How does an antibody hold a small protein whose surface mixes greasy side chains, exposed backbone and charges of both signs? Each kind of surface asks for a different partner, and any polar group the antibody buries gives up its hydrogen bonds to water. The target here is a RanBP2-type domain-containing protein from Streptomyces, possibly just one domain of it. Every structure and binding effect described below is predicted by computer, and none has been measured.

Target sequence: MTEQPIDYTTPEARAAAIAQLLAAVETSSDHSALSRIARRAGFLWRCASCREDNYPGRTTCRCGAPQPDRL

Starting antibody Fv: VH: QVQLQQSGPDVVRPGVSVKISCKGSGYNFAGHYMHWVKQSHAKSLEWIGVISPSLEITKYNQKFKGKAAITVDKSSSTAYLELARLTSEDSAIYYCASGRDIDLMEYWGQGTSVTVSS VL: DIVLTQSPATLSVTPGDSVSLSCRASQTVSDYLHWYQQKSHESPRLLIKYASELVSGIPSRFSGSGSGTDFTLSINSVETEDFGMYFCQQGLYFPHTFGAGTKLELK

This is the structural model for those sequences.
């Protein structure tokens, strides 16, 4: 299998990757752990206001709150 | 006050499809998982699947793949269960149930009865 | 799929009795075992999560214990409002699965 290198700096590639990984997990504990890791790694972000998870590339949560800044 | 309000009962003939709705209110709909559960023959509970409304990721019980389709409309805070090519074995009460975590069901709808007449 | 075996199928009791309901999993589910109550003509209601955590608003006469494969729901001094069906549900593995239930009824 030969592919172009995937540029995970793009939010579209990160969103696609995390969606595929979350769909593939077989346990609830792996689903939760992967979500936490994804948030730390920039593959998801959690709204500070409503606590909804969002794919990267989206800069405003559905509730209207902006994506949190990194500290 | 959390509420999951389901659509009314359906009586249908074999071979058709039905679509059950579940409208959530009183909580953050998009931030909670939405499950669907079938209850047939008084006692038997079967997990059909779950959707994350914010990420639109679904997981299905393999038993219901090809039978059930779970979707959401976030703008109306409504989840849907579509059941295809109904047979008498699909006659049951169908519940929606939401939970903050994917592993349990904290709030339940009132149930929707589906009867497939012979 | 994980099979949950509940016993007994029926418990006939008088209000004031204390009872225990058993749920046994076909393989370990850690503490991802939850208990629901379903009264006649009602939806299920979550009672206990993660084997032993009592849900807010549930009376303290309910308690849960166990881990791995063997789990118990206990009701200390049954009240008339407690009659109905009790289901265990494992949430560790997909698909999530339920036991067949224990019916708690008036003797």
């Amino acid at each position: 299998m030969t592919e172009q290198p995937i540029d995970y700096t793009t939010p579209e590639a990160r969103a696609a990757a995390i969606a595929q990984l979350l769909a593939a997990v077989e346990t609830s504990s792996d689903h939760s752990a992967l979500s936490r890791i994804a948030r730390r790694a920039g593959f998801l972000w959690r709204c500070a206001s409503c606590r909804e998870d969002n794919y990267p590339g989206r800069t405003t949560c559905r509730c209207g709150a902006p994506q949190p800044d990194r500290l | 006050q959390v509420q999951l309000q389901q659509s009314g009962p359906d009586v249908v003939r074999p071979g058709v499809s039905v679509k059950i709705s579940c409208k959530g209110s009183g909580y953050n709909f998009a931030g909670h998982y939405m499950h669907w559960v079938k209850q047939s023959h008084a006692k038997s509970l079967e997990w059909i699947g779950v959707i994350s409304p914010s990420l639109e990721i679904t997981k299905y019980n393999q038993k219901f793949k090809g039978k059930a389709a779970i979707t959401v409309d976030k703008s109306s805070s409504t989840a849907y269960l579509e059941l295809a090519r109904l047979t008498s074995e699909d006659s049951a009460i169908y519940y929606c149930a939401s939970g903050r975590d994917i592993d349990l069901m904290e709030y339940w709808g009132q149930g929707t009865s589906v009867t497939v007449s012979s | 799929d994980i099979v949950l075996t509940q016993s007994p199928a029926t418990l006939s009791v008088t209000p004031g009795d204390s009872v225990s309901l058993s749920c046994r999993a076909s393989q370990t589910v850690s503490d991802y075992l939850h208990w629901y109550q379903q009264k006649s003509h009602e939806s299920p209601r979550l009672l206990i999560k993660y084997a032993s955590e009592l849900v807010s608003g549930i009376p303290s006469r309910f308690s849960g214990s166990g881990s791995g494969t063997d789990f118990t729901l206990s009701i200390n001094s049954v009240e008339t409002e407690d009659f109905g069906m009790y289901f265990c549900q494992q949430g560790l593995y997909f698909p999530h699965t339920f036991g067949a239930g224990t019916k708690l009824e008036l003797k």

HC and LC mark the antibody's heavy and light chains, each numbered sequentially. On the target, the site includes helical Leu22 and Ala23, a loop from Val25 to Thr27, helical Ser28 and His31, and a strand from Arg51 to Asn54. Each trial is compared with the working design, the best one so far.

## Trial 1: HC D101K

What happens when HC D101K reverses a charge in CDR-H3?

Result: The modelled interaction gets stronger, and the swap enters the working design. Neither Asp101 nor Lys101 touches the target steadily, and neighbouring HC Arg100 loses its hydrogen bond to the backbone of target Arg51. The contacts do not explain the gain.

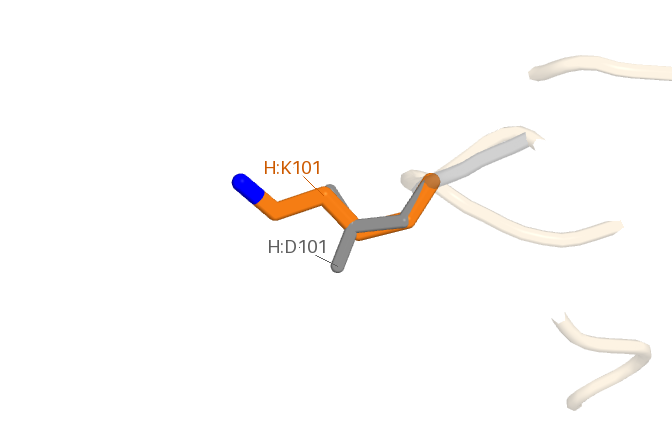
HC D101K, with the old side chain in gray and the new in orange; target residues, blue in these close-ups, are too distant to be drawn here. In every panel, a dashed line is a polar contact in that particular model; the description keeps to bonds found in a majority of the models.

## Trial 2: LC F94Y

How does CDR-L3 respond to the hydroxyl added by LC F94Y?

Result: The variant is far less likely to bind, by the model. Phe94 lies against target Glu26, Thr27 and Ser28 and shares a backbone hydrogen bond with Glu26. With tyrosine, the complex cannot be modelled reliably. Perhaps the ring's tip has no room for a hydroxyl, or no partner for one.

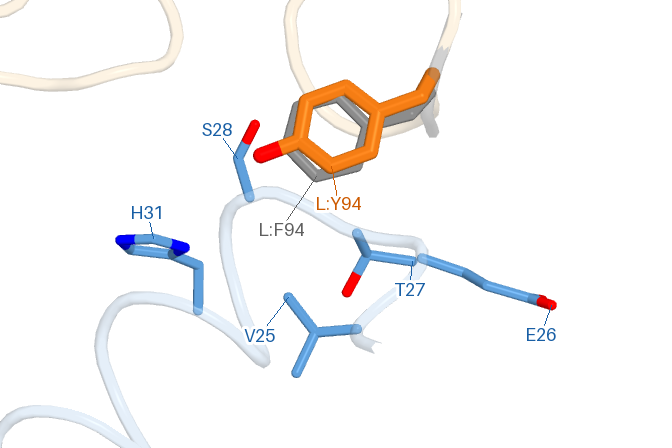
LC F94Y beside target Val25 through Ser28 and His31.

## Trial 3: LC F94Q

What if LC F94Q puts a flexible amide in place of that ring?

Result: The modelled interaction weakens, so Phe94 stays. Glutamine only grazes target Glu26, losing the backbone hydrogen bond and the ring's broad contact. HC Asp103 comes to rest against target Ser28, but apparently does not compensate.

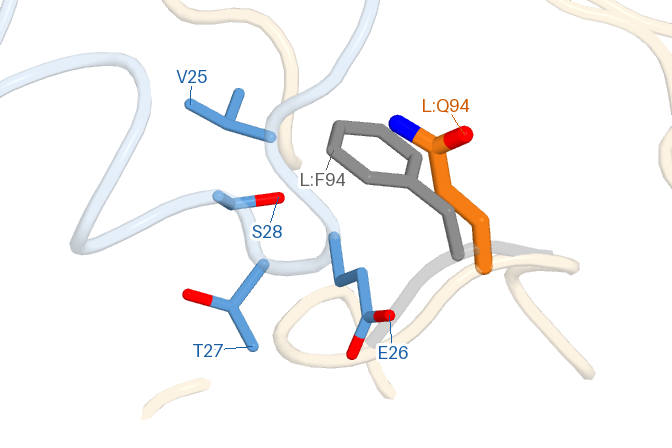
LC F94Q with target Val25, Glu26, Thr27 and Ser28.

## Trial 4: HC I102L

Does it matter when HC I102L exchanges one isomer for another in CDR-H3?

Result: Predicted binding becomes much weaker. Ile102 sits against target Ser28 and His31, whereas the leucine variant has no dependable placement. The two side chains are similarly greasy but branch at different carbons, so shape is the likely issue. Isoleucine stays.

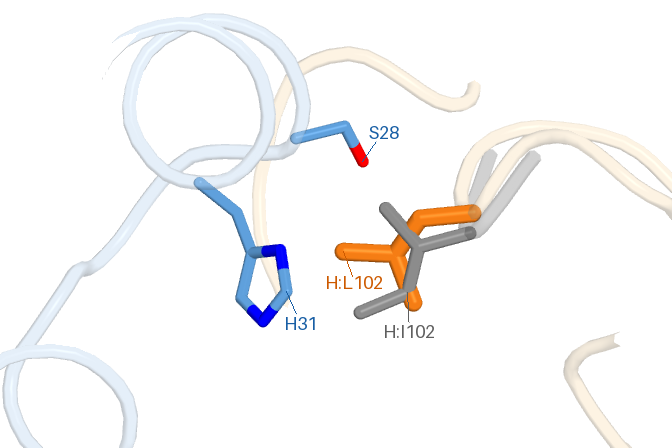
HC I102L next to target Ser28 and His31.

## Trial 5: HC Y33T

In CDR-H1, HC Y33T keeps a hydroxyl and removes a ring: what follows?

Result: By the model, binding is far less likely. Tyr33 both leans on target His31 and hydrogen bonds to it. Threonine is probably too short to do either, and the model finds no convincing arrangement for the complex.

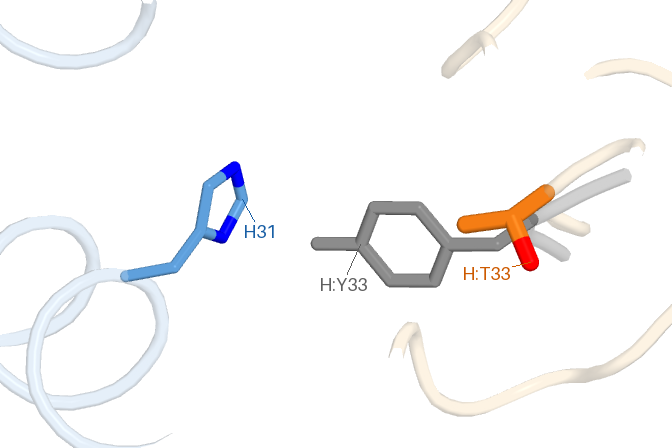
HC Y33T near target His31.

## Trial 6: HC L55Y

What does a larger, aromatic side chain do in CDR-H2, as in HC L55Y?

Result: The modelled interaction gets much weaker. Leu55 nestles among target Leu44, Asp53 and Tyr55, with its backbone hydrogen bonded to that tyrosine. After the swap, the antibody's placement is uncertain. This patch may suit leucine's particular shape, which the working design keeps.

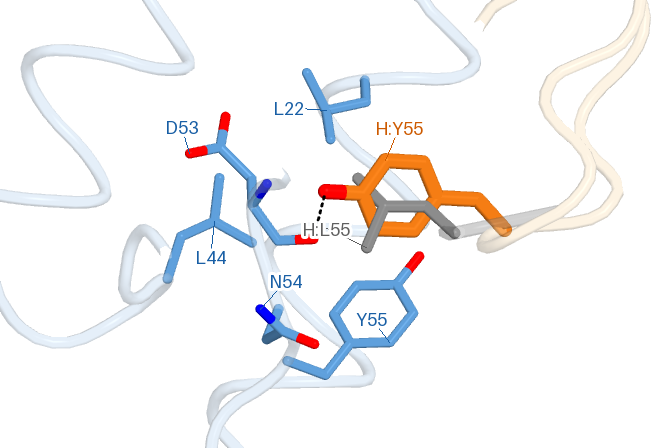
HC L55Y among target Leu22, Leu44, Asp53, Asn54 and Tyr55.

## Trial 7: HC Y33F

And if HC Y33F keeps the CDR-H1 ring but removes the hydroxyl?

Result: Predicted binding is about the same, and Tyr33 remains. Phenylalanine gives up the hydrogen bond to target His31 while still resting against it. Taken with the threonine trial, this suggests that the ring does most of the work.

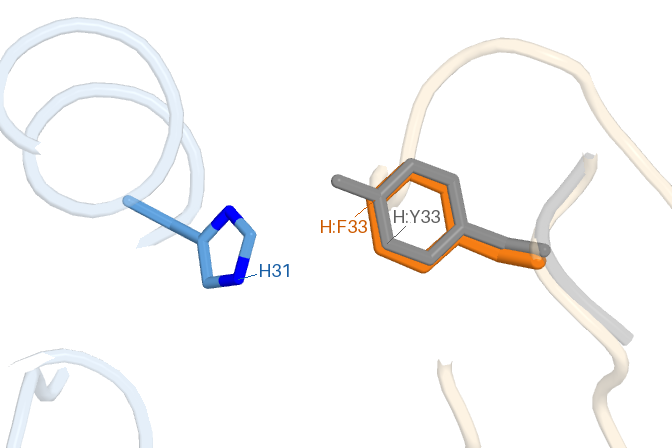
HC Y33F alongside target His31.

## Trial 8: HC G31A

What comes of adding a methyl group to CDR-H1 with HC G31A?

Result: This design is more likely to bind, by the model, and the swap is carried forward. Gly31 only brushes target Glu52, while alanine lightly touches Cys50 and Arg51 as well. Meanwhile HC Ser54 loses a hydrogen bond to the backbone of target Asp53. The methyl may fill a small gap or steady the loop, though such faint contacts cannot settle which.

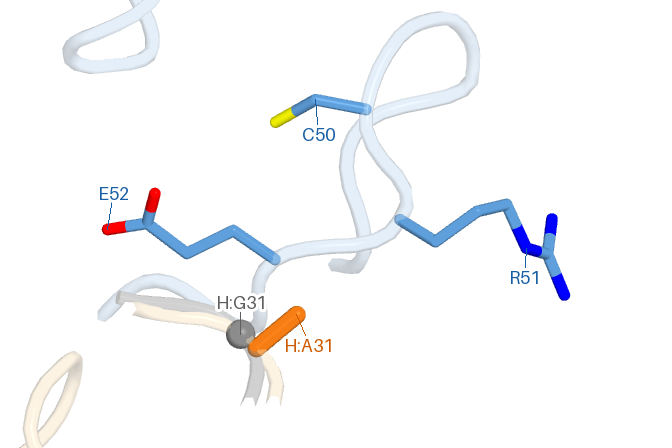
HC G31A beside target Cys50, Arg51 and Glu52.

## Trial 9: HC Y33L

How does an aliphatic side chain, from HC Y33L, compare with the CDR-H1 ring?

Result: The modelled interaction weakens sharply. Where tyrosine meets target His31, leucine leaves the model without a trustworthy complex. Since phenylalanine is tolerated and threonine and leucine are not, the histidine seems to need a flat aromatic partner.

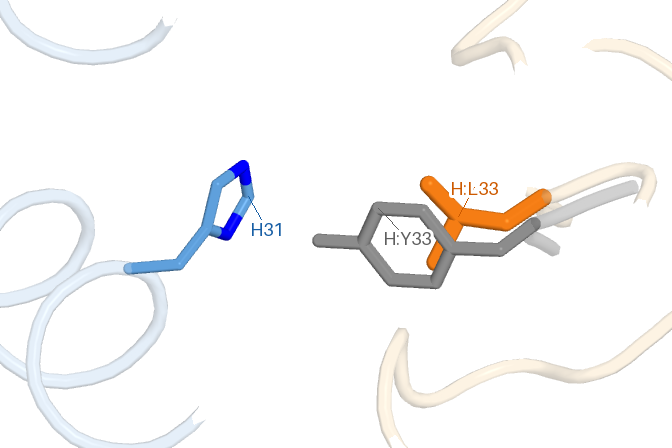
HC Y33L near target His31.

## Trial 10: HC L55V + LC Y93H

What happens when HC L55V + LC Y93H shrinks side chains in both CDR-H2 and CDR-L3?

Result: The pair makes binding much less likely, by the model, and neither swap is kept. HC Leu55 normally meets target Leu44, Asp53 and Tyr55, and LC Tyr93 covers target Thr27. Valine has less reach and histidine is more polar, but with no reliable structure and no separate tests, the blame cannot be divided.

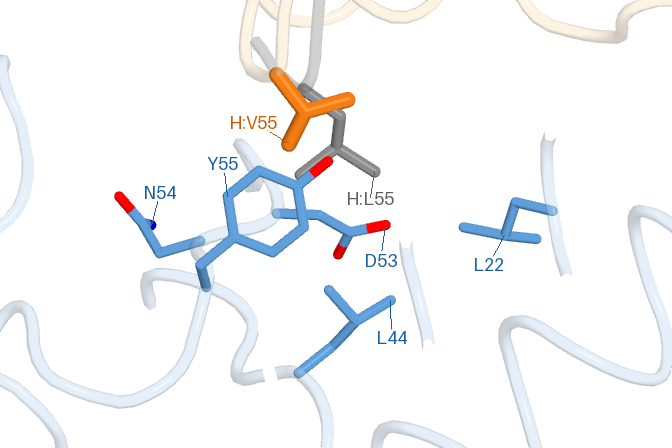
HC L55V, overlaid on the earlier design's pose, with target Leu22, Leu44, Asp53, Asn54 and Tyr55.

## Trial 11: HC R100K

Does the form of a positive charge in CDR-H3 matter, as HC R100K asks?

Result: The modelled interaction is essentially unchanged. Arg100 has no lasting target contact in the working design, and lysine makes none either, which probably explains the indifference. Arginine stays.

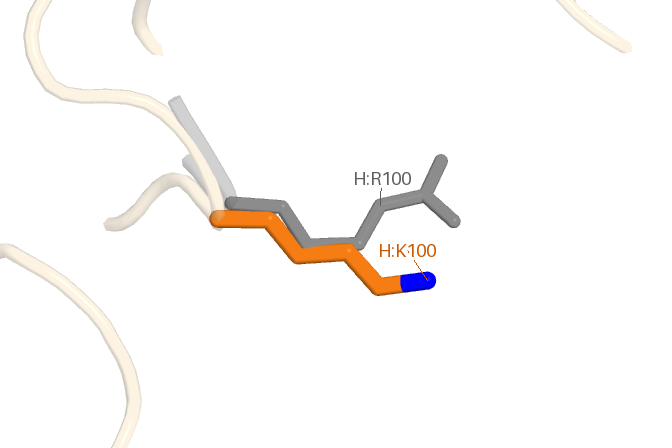
HC R100K, with no target residue close enough to draw.

## Trial 12: HC I102K + LC F94D

What if HC I102K + LC F94D places opposite charges in CDR-H3 and CDR-L3?

Result: Predicted binding falls steeply, and both swaps are dropped. HC Ile102 and LC Phe94 both present nonpolar surface to target Ser28, and the charged variant cannot be placed with confidence. Burying charges is costly, and the aspartate may also repel target Glu26, though either swap could be responsible.

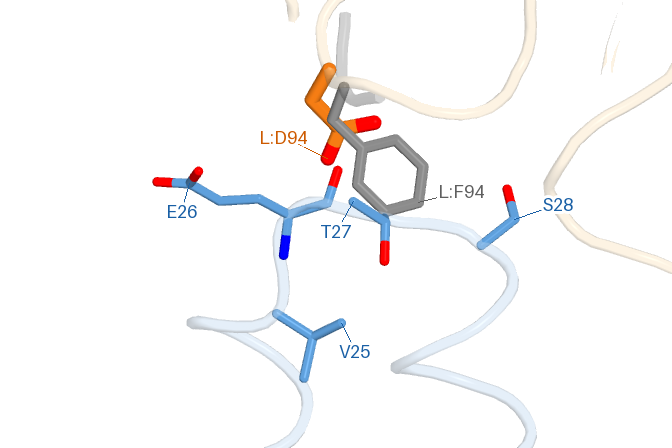
LC F94D with target Val25, Glu26, Thr27 and Ser28.

## Trial 13: LC F94W

How does the larger ring of LC F94W fare in CDR-L3?

Result: By the model, the variant is far less likely to bind. Yet tryptophan spreads further than phenylalanine, reaching target Val25 and His31, and both it and LC His96 hydrogen bond to target Ser28. The backbone bond to target Glu26 disappears, however, and HC Ile57 and LC Tyr32 lose touch with target Ala23 and Ser28, respectively. The bulkier ring may disturb a close fit, so Phe94 stays.

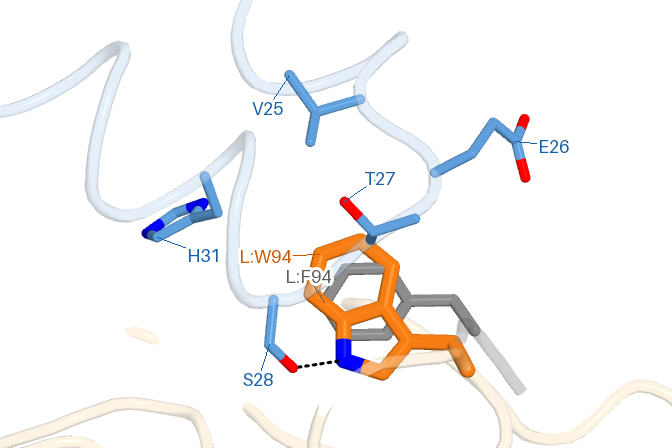
LC F94W against target Val25 through Ser28 and His31.

## Trial 14: HC A30L + HC Y33K

What do two swaps within CDR-H1, HC A30L + HC Y33K, do together?

Result: The modelled interaction is much weaker, and neither is adopted. Leu30 keeps alanine's contact with target Glu52 and adds Arg62, but Lys33 loses hold of target His31. HC Lys59 also loses its hydrogen bond to the backbone of target Leu22, despite some new packing elsewhere. The missing ring would fit the earlier trials, although A30L is never tested alone.

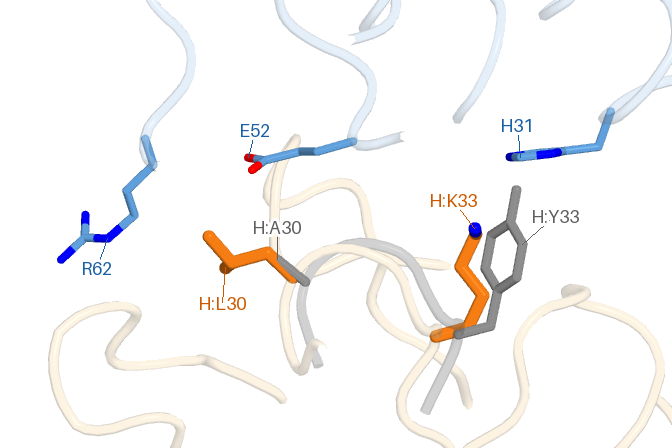
HC A30L + HC Y33K with target His31, Glu52 and Arg62.

## Trial 15: HC P53V + LC L92Q

What follows when HC P53V + LC L92Q replaces a CDR-H2 proline and adds an amide to CDR-L3?

Result: The modelled interaction gets stronger, and both swaps join the working design. LC Gln92 keeps leucine's backbone hydrogen bond with target Ser28, adds contact with Thr27, and hydrogen bonds to Ser29, including its backbone. HC position 53 has no steady target contact before or after. Elsewhere, HC Ser54 settles against target Asp53, and framework HC Lys74 forms a salt bridge with target Glu52. This trial alone cannot say which swap helps.

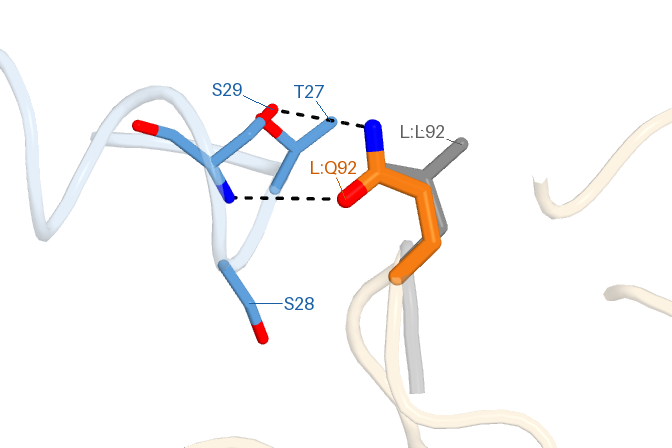
LC L92Q beside target Thr27, Ser28 and Ser29.

## Trial 16: LC Q92L

What happens if LC Q92L restores leucine while HC Val53 stays?

Result: The design is about as likely to bind as before, by the model, so Gln92 remains. The contacts with target Thr27 and Ser29 vanish, leaving the backbone bond with Ser28. Those extra contacts therefore seem to add little. That points to HC P53V as the source of the previous gain, perhaps through a change in the shape of CDR-H2.

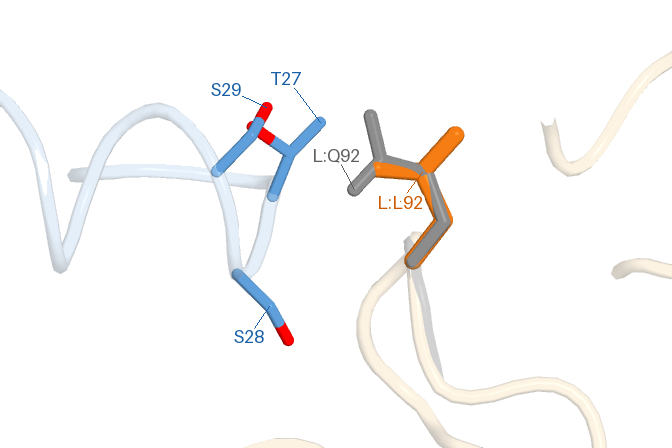
LC Q92L with target Thr27, Ser28 and Ser29.

## What this target wants

The best design carries HC G31A + HC P53V + HC D101K + LC L92Q. It is far more likely to bind than the starting design, by the model, and its interface is predicted with confidence.

Final sequence: VH: QVQLQQSGPDVVRPGVSVKISCKGSGYNFAAHYMHWVKQSHAKSLEWIGVISVSLEITKYNQKFKGKAAITVDKSSSTAYLELARLTSEDSAIYYCASGRKIDLMEYWGQGTSVTVSS VL: DIVLTQSPATLSVTPGDSVSLSCRASQTVSDYLHWYQQKSHESPRLLIKYASELVSGIPSRFSGSGSGTDFTLSINSVETEDFGMYFCQQGQYFPHTFGAGTKLELK

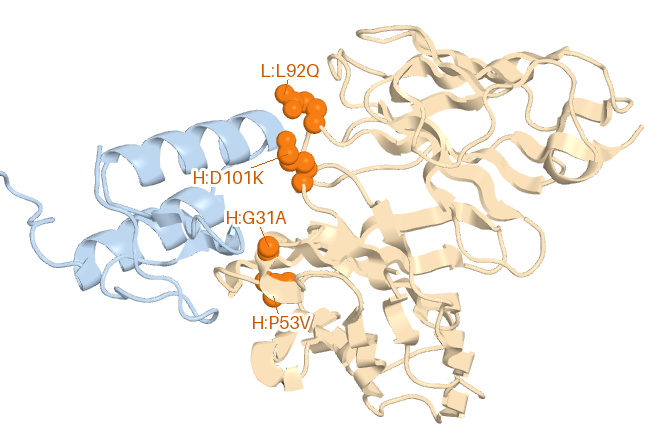
The whole final complex, with the target in pale blue, the binder in pale orange and side chains that differ from the start as orange spheres.

The predictions favor closely fitted, largely nonpolar side chains at the core. These are phenylalanine at LC 94 against target Glu26 to Ser28, isoleucine at HC 102 against target Ser28 and His31, tyrosine or phenylalanine at HC 33 against target His31, and leucine at HC 55 against target Leu44, Asp53 and Tyr55. Around them, HC Lys59 hydrogen bonds to the target's backbone, HC Ile57 covers its helix and HC Lys74 pairs with its Glu52, though no trial changes these.

At the margins, the predictions favor alanine at HC 31, lysine at HC 101 and probably valine at HC 53, the last two without steady target contact. LC 92 accepts leucine or glutamine, and HC 100 accepts arginine or lysine. The predictions argue against removing the ring at HC 33, enlarging HC Leu55, rebranching HC Ile102, or making LC Phe94 bigger or more polar. Charges in the core also fare poorly, though they are tried only in paired swaps. Extra contacts alone do not ensure stronger predicted binding at this site.